# Shaping a nanobody against an Acinetobacter dehydratase

Our target was the 3-hydroxymyristoyl/3-hydroxydecanoyl-(acyl carrier protein) dehydratase of Acinetobacter, or possibly one domain of it.

The target sequence: MSAYIPHSNLIKSNDQQFLFSARLDAGLKAFAGHFPNCPVFPGVAQIAMVKAIVEEHFANFQDLEKIEQLRFQGFIFPEQDIFIQIEPQDHSIQFKVSNAMQEPLASGRMMFKTQLAAQSTMSTQHASSQELMH

The starting nanobody, numbered sequentially along its chain: EVQLQASGGGLVQPGGSLRLSCAASGITGRISAMSWYRQAPGKQREVVATINSNGGTYYQDSVEGRFTISRDMAKNTVYLQMNSLKPEDTAVYFCNAFVPGSRPPGYWGQGTQVTVSS

Folding the sequences together gives this model.
Amino acid sequence: MSAYIPHSNLIKSNDQQFLFSARLDAGLKAFAGHFPNCPVFPGVAQIAMVKAIVEEHFANFQDLEKIEQLRFQGFIFPEQDIFIQIEPQDHSIQFKVSNAMQEPLASGRMMFKTQLAAQSTMSTQHASSQELMH
Amino acid sequence: EVQLQASGGGLVQPGGSLRLSCAASGITGRISAMSWYRQAPGKQREVVATINSNGGTYYQDSVEGRFTISRDMAKNTVYLQMNSLKPEDTAVYFCNAFVPGSRPPGYWGQGTQVTVSS
Repeated sequence: MSAYIPHSNLIKSNDQQFLFSARLDAGLKAFAGHFPNCPVFPGVAQIAMVKAIVEEHFANFQDLEKIEQLRFQGFIFPEQDIFIQIEPQDHSIQFKVSNAMQEPLASGRMMFKTQLAAQSTMSTQHASSQELMH
Repeated sequence: EVQLQASGGGLVQPGGSLRLSCAASGITGRISAMSWYRQAPGKQREVVATINSNGGTYYQDSVEGRFTISRDMAKNTVYLQMNSLKPEDTAVYFCNAFVPGSRPPGYWGQGTQVTVSS
């Protein structure tokens, strides 16, 4: 059975930015009917892909209200590698989708009603992480 | 509480192999991914390889084909098999566990030195 959208895998992260990658297998169901003889990954599937990342990796953000500044800047084709940069903020997640040449394909800001409280008191880990990352 | 214990570094000649391991304990959230980073003297820390909870992997271009990241789900441990080592692979190697929703969202292990020299 073919999936609708690709799996996205984390590549790297820091405290503010997270980079994911995905491969657009030609068998993805999102390509069906979009379009005869010219398959394109539709905008609704691109949004579903970013939502899946939020649900899997940023589950403390809930109740997506709207997407501001949504832009589709390039086509996404089968068998293409794409990269999804995520930057979470208090009530929003900024996303940018690019190709392997770092050319923009899509971007926007997802606005959420709720962010669940994080478990943030890990003082010994904070000191180690800051020292090593600088 | 939280501990990521990295081991397996050492001194090796060019062309040699090493296997790094990193065992994670004390993490109360779900680990979405584990990674190896490295930092050479005078350089910024860079990602080497990442393995996601679904099994998906990523490799830096300079190590793809030579390094293999893997995990043992029963031991909550990630490994980095490093073959065909080159002097430019010399660095301190750090493991990292990405835990969604925590602040900071990642935990770091202590480094292990890898030195590739004739």

The site took in the target's strand from Asn9 to Ser13, strand residues Phe18 and Phe20, a helix end at Glu56 and His57, and nearby loops, including Phe58 to Asn60. Initially, the binder's CDR1, CDR2 and framework lined the first strand, while CDR3 reached across to Phe18 and His57. Every structure and binding outcome here was computed, and none was measured.

A script chose the substitutions, applying each round to the best binder so far, which we'll call the working design.

## Round 1: Ser102→Leu/Pro105→Lys

With Ser102→Leu/Pro105→Lys in the binder's CDR3, predicted affinity increased relative to the starting design. Ser102 had only grazed target Gln119, whereas leucine packed against target Ala59. Pro105 had rested on target Phe18, and lysine found no lasting partner.

The pose shifted, giving binder Gly101 a backbone hydrogen bond with target Ala59 and bringing binder Pro104 onto target Phe58. A closer fit to this loop may explain the gain, though neither substitution can be credited alone. Both were carried forward.

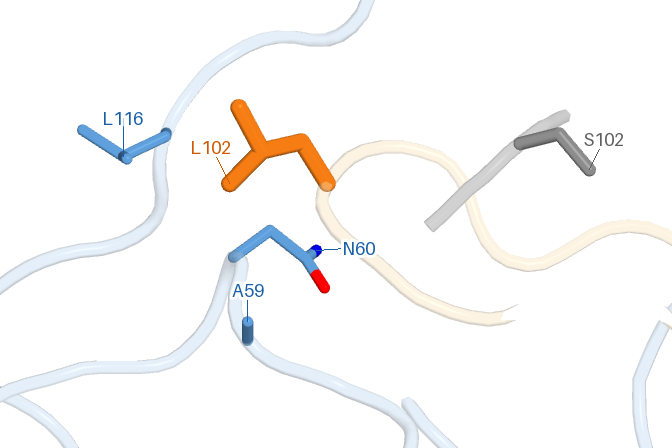
Ser102→Leu near target Ala59, Asn60 and Leu116, with the old side chain gray, the new one orange and target residues blue. Only one of the repeated predictions is pictured each time, with dashes for its possible hydrogen bonds; the discussion ignores those that don't recur across predictions.

## Round 2: Tyr58→Leu

Predicted affinity after Tyr58→Leu stood far below that of the working design. This CDR2 tyrosine had packed on target Ile11, and the variant could not be placed with confidence. Leucine is hydrophobic too, but it probably lacked the reach and flat face of the ring. Tyrosine stayed.

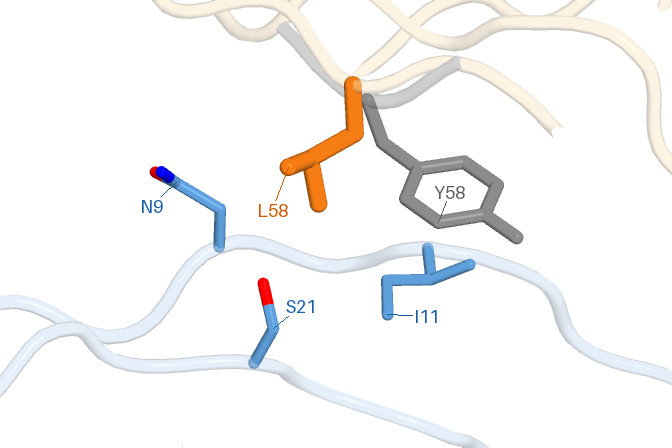
Tyr58→Leu, overlaid on the earlier pose, with target Asn9, Ile11 and Ser21.

## Round 3: Leu102→Tyr/Gly106→Ser

Next came Leu102→Tyr/Gly106→Ser, and this binder was predicted to bind more weakly than the working design. In CDR3, position 102 traded packing on target Ala59 for packing on Asn60. Serine formed a hydrogen bond to target Ser13, where glycine had made no stable contact.

The pose also moved, and binder Arg30 lost its salt bridge to target Glu56. The bulkier ring may have fitted poorly, but the two effects could not be separated. Neither substitution was kept.

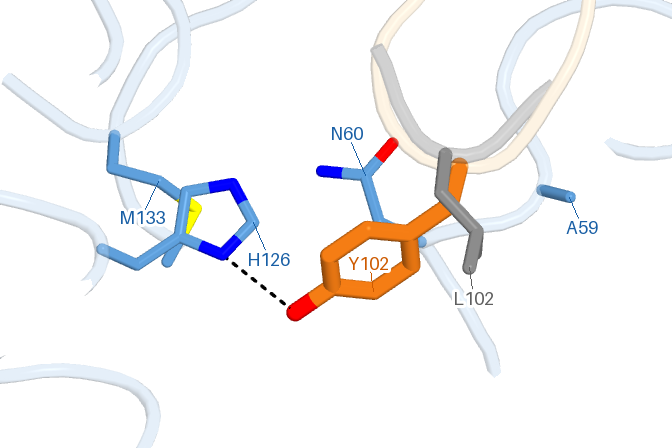
Leu102→Tyr with target Ala59, Asn60, His126 and Met133, the old binder overlaid on the new pose.

## Round 4: Ser35→Arg/Asn54→Leu

Relative to the working design, Ser35→Arg/Asn54→Leu was expected to bind far worse. Ser35 in CDR1 had brushed target Ile11, and Asn54 in CDR2 had hydrogen-bonded to target His7 and Asn9. No reliable pose emerged. Arginine may have crowded the strand, and leucine's side chain cannot form hydrogen bonds, so either could have been responsible. We left both behind.

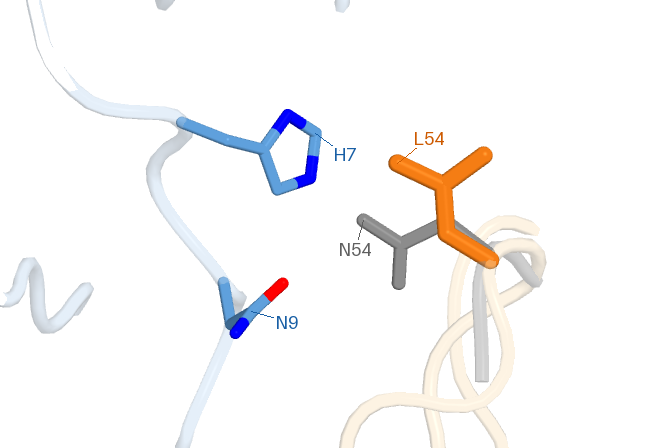
Asn54→Leu, overlaid on the earlier pose, with target His7 and Asn9.

## Round 5: Pro100→Leu/Gly101→Met

Honestly, the Pro100→Leu/Gly101→Met mutant looked like a large step backward in predicted binding. Binder Pro100 had packed on target His57, while Gly101 had bonded, backbone to backbone, with target His57 and Ala59. The variant had no dependable pose. Proline restricts a backbone and glycine allows unusual turns, so replacing both may have undone the shape of CDR3. The original pair remained.

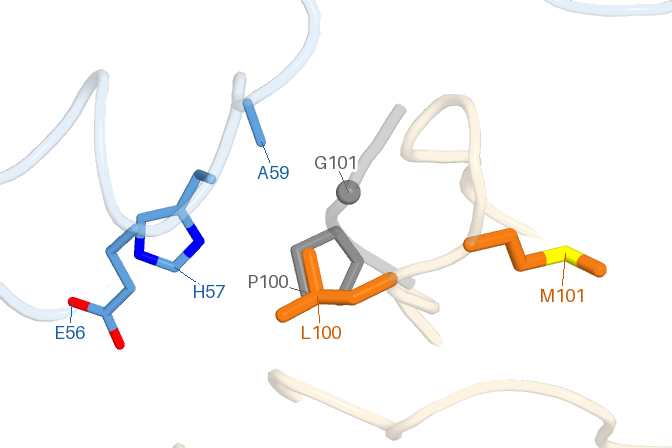
Pro100→Leu/Gly101→Met, overlaid on the earlier pose, with target Glu56, His57 and Ala59.

## Round 6: Gly101→Ser/Leu102→Arg

For Gly101→Ser/Leu102→Arg, the computed verdict was a probable impairment. Binder Ser101 kept the backbone bond to target Ala59 but lost the one to His57. Arginine only skimmed target Ala59 and Asn60, where leucine had packed on Ala59. A less pliable turn or the loss of hydrophobic packing could account for this, and the pair was dropped.

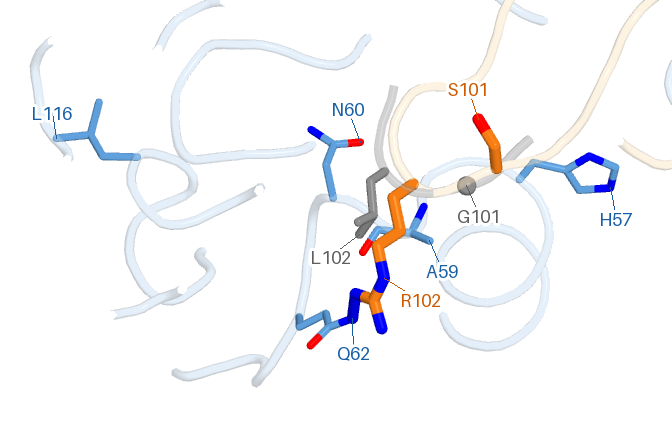
Gly101→Ser/Leu102→Arg with target His57, Ala59, Asn60, Gln62 and Leu116.

## Round 7: Ala33→Gly

With Ala33→Gly on the binder, predicted affinity fell sharply relative to the working design. This CDR1 alanine had packed against target Leu10, and without its methyl group the pose became uncertain. Glycine may have left a cavity, loosened the backbone, or both. Alanine was retained.

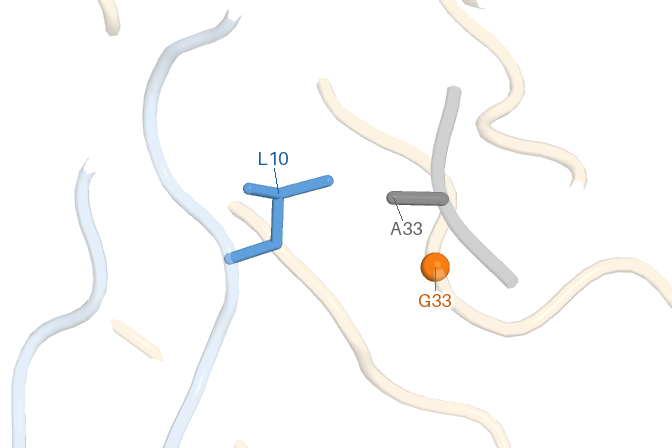
Ala33→Gly beside target Leu10.

## Round 8: Phe98→Tyr

Predicted affinity after Phe98→Tyr stood above that of the working design. The CDR3 ring still packed on target Leu10, Phe18 and His57, and tyrosine added a hydrogen bond to His57. Elsewhere, binder Pro104 gained packing on target Phe18, while binder Arg30 lost its salt bridge to target Glu56.

The hydroxyl probably helped by supplying a polar partner while preserving the aromatic fit. Tyr98 joined the working design.

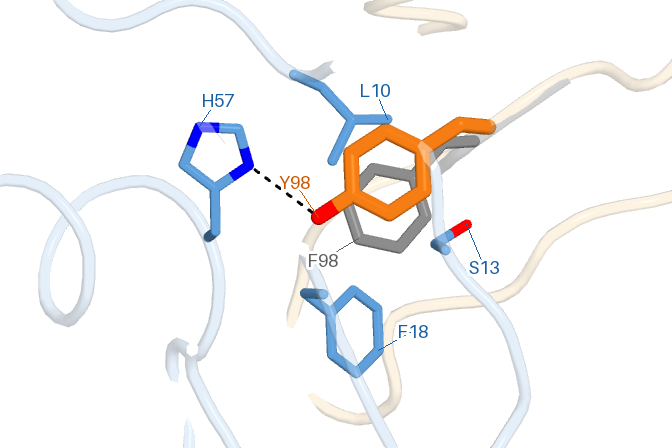
Phe98→Tyr among target Leu10, Ser13, Phe18 and His57.

## Round 9: Pro100→Gln

We then evaluated Pro100→Gln, which was predicted to bind far more weakly than the working design. Glutamine packed on target His57, as proline had, and added a hydrogen bond to its backbone.

But the pose shifted. Binder Tyr98 exchanged its packing and hydrogen bond on target His57 for a bond to that residue's backbone, and binder Gly101 lost its backbone bond there. New contacts from binder Arg30 and Pro104 apparently did not compensate. Proline stayed, its likely value being to hold its neighbors in place.

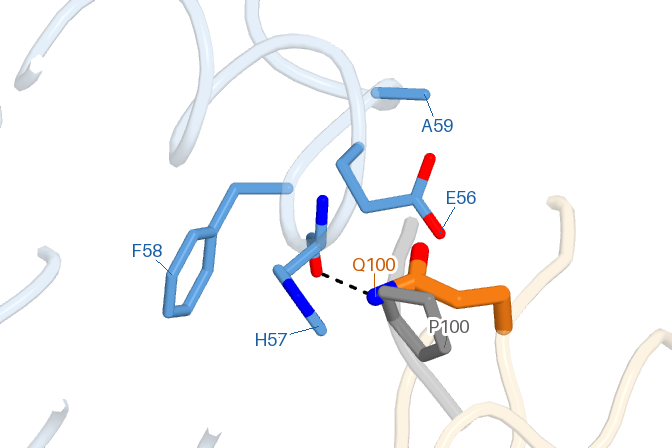
Pro100→Gln with target Glu56, His57, Phe58 and Ala59, the old binder overlaid on the new pose.

## Round 10: Asn54→Ser

Relative to the working design, Asn54→Ser was expected to bind much worse. The binder's asparagine had hydrogen-bonded to target Asn9, and the serine variant gave no trustworthy pose. Serine is polar but shorter, suggesting that the amide's reach and geometry mattered. Asparagine was kept.

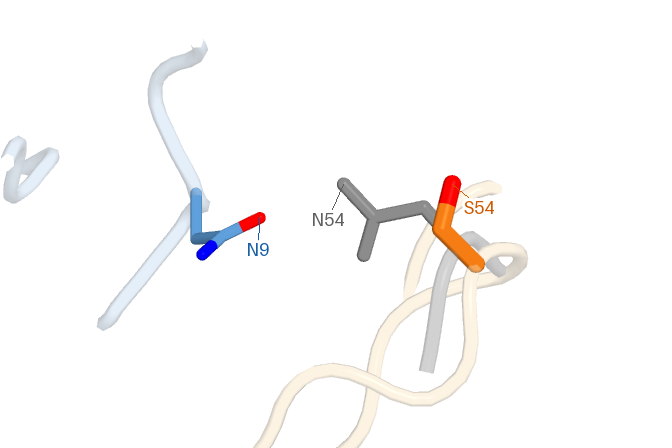
Asn54→Ser, overlaid on the earlier pose, with target Asn9.

## Round 11: Thr50→Ile

Frankly, the Thr50→Ile mutant looked like a major step backward in modelled binding. This CDR2 threonine had both packed on target Ile11 and hydrogen-bonded to its backbone. The variant could not be positioned reliably. Isoleucine keeps the branched shape but is larger and has no hydroxyl, probably leaving that backbone without its partner. Threonine remained.

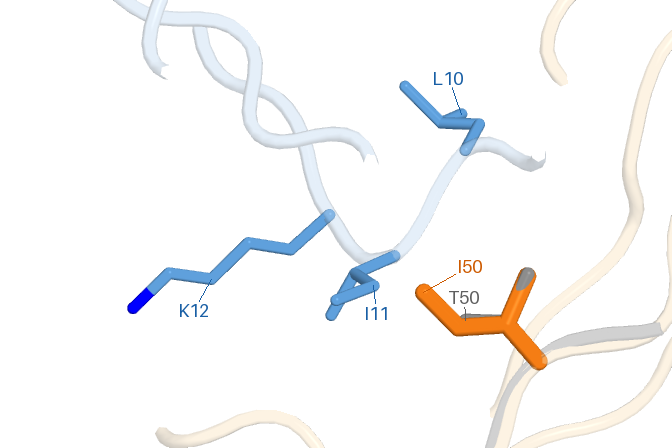
Thr50→Ile, overlaid on the earlier pose, with target Leu10, Ile11 and Lys12.

## Round 12: Ser35→Leu

For Ser35→Leu, the prediction was a severe impairment. Serine had lightly touched target Ile11, and leucine made only glancing contact with target Leu10 and Ile11. Meanwhile, binder Tyr37 and Thr50 lost their packing on target Lys12 and Ile11, respectively, and binder Asn54 lost its bond to target Asn9.

The extra bulk may have pushed the strand away, which would also fit the arginine in round 4. Serine stayed.

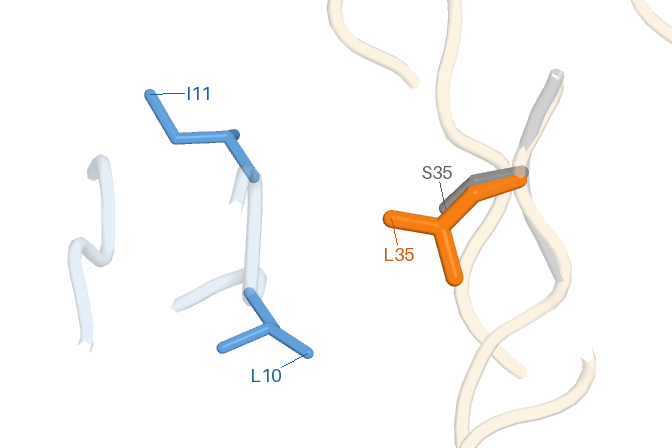
Ser35→Leu with target Leu10 and Ile11, the old binder overlaid on the new pose.

## Round 13: Tyr98→Phe/Leu102→Arg

With Tyr98→Phe/Leu102→Arg on the binder, predicted affinity decreased greatly. Phenylalanine kept the ring's packing but lost the hydrogen bond to target His57. Arginine packed on target Asn60 and made a backbone hydrogen bond there, but gave up leucine's contact with Ala59.

Binder Asn54 and Gly101 also lost bonds to target Asn9 and His57, respectively, while binder Arg30 gained one to the backbone of target Glu56. Round 8 suggested that removing the hydroxyl contributed, but arginine's share was unresolved. Neither was adopted.

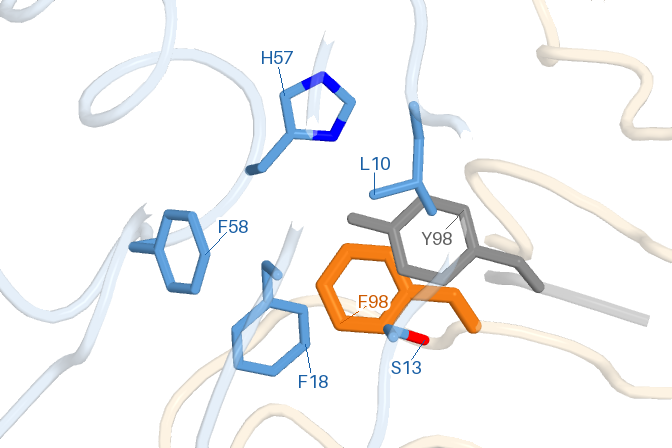
Tyr98→Phe among target Leu10, Ser13, Phe18, His57 and Phe58.

## Round 14: Gly106→Asn

Predicted affinity after Gly106→Asn stood above that of the working design. Asparagine hydrogen-bonded to target Ser13, where glycine had had no regular partner. Binder Tyr98 gained packing on that same serine, Gly101 moved a backbone bond from target His57 to Phe58, and Leu102 gained one with target Asn60.

The new bond may have helped seat CDR3. Serine had also reached target Ser13 in round 3, but alongside Tyr102 in an earlier design, so that was no clean comparison. Asn106 was carried forward.

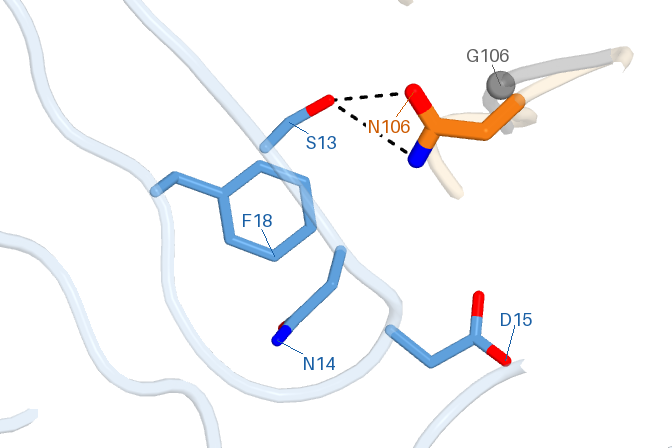
Gly106→Asn with target Ser13, Asn14, Asp15 and Phe18, the old binder overlaid on the new pose.

## Round 15: Leu102→Met

We evaluated Leu102→Met, and this binder was predicted to bind about as strongly as the working design. Methionine preserved the packing on target Ala59 and Asn60 and the backbone bond with Asn60. It lost contact with target Leu116 but added a backbone bond with Ala59. The two similarly sized hydrophobic residues seemed interchangeable, and leucine stayed.

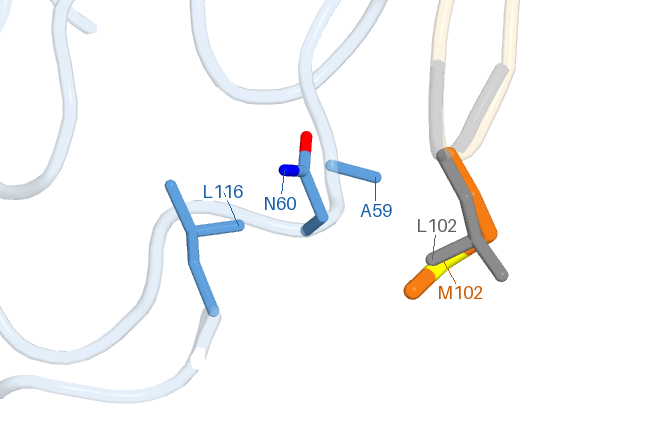
Leu102→Met with target Ala59, Asn60 and Leu116.

## What the target wants

The best design came from round 14 and carried Phe98→Tyr/Ser102→Leu/Pro105→Lys/Gly106→Asn. It had a confidently modelled interface and was predicted to bind far better than the start.

Its sequence: EVQLQASGGGLVQPGGSLRLSCAASGITGRISAMSWYRQAPGKQREVVATINSNGGTYYQDSVEGRFTISRDMAKNTVYLQMNSLKPEDTAVYFCNAYVPGLRPKNYWGQGTQVTVSS

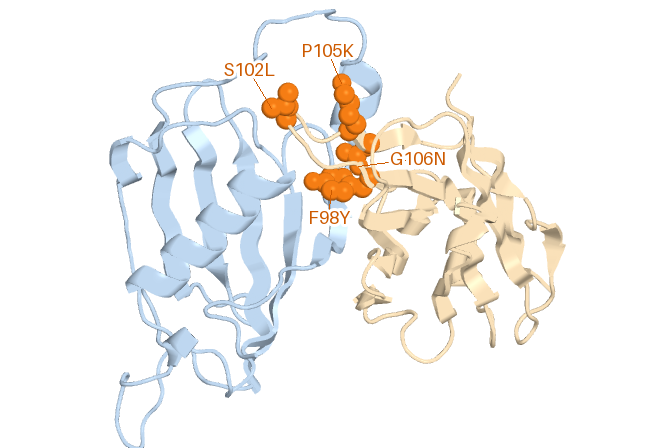
The whole final complex, with the target pale blue, the binder pale orange and side chains that differ from the start as orange spheres.

Along the target's first strand, the predictions favored the original binder residues: Ala33's methyl on Leu10, Thr50's hydroxyl and Tyr58's ring at Ile11, Asn54's amide at His7 and Asn9, and a small side chain at position 35. Binder Tyr37, Val47 and Asn52 also held this strand but were never varied.

In CDR3, they favored Tyr98, with its ring against target Leu10 and Phe18 and a hydrogen bond to His57. They also favored Pro100 and Gly101 for the turn, leucine or methionine at 102 against target Ala59 and Asn60, and Asn106 reaching target Ser13. Binder Lys105 was never tested alone.

The changes to avoid, by these predictions, were adding bulk at binder position 35, trimming side chains that met the strand, replacing its hydrogen-bond partners with hydrophobic residues, and disturbing the proline–glycine turn. Arginine and tyrosine at 102 were also suspect, though tried only in combinations. A new hydrogen bond appeared to pay off when the surrounding packing survived.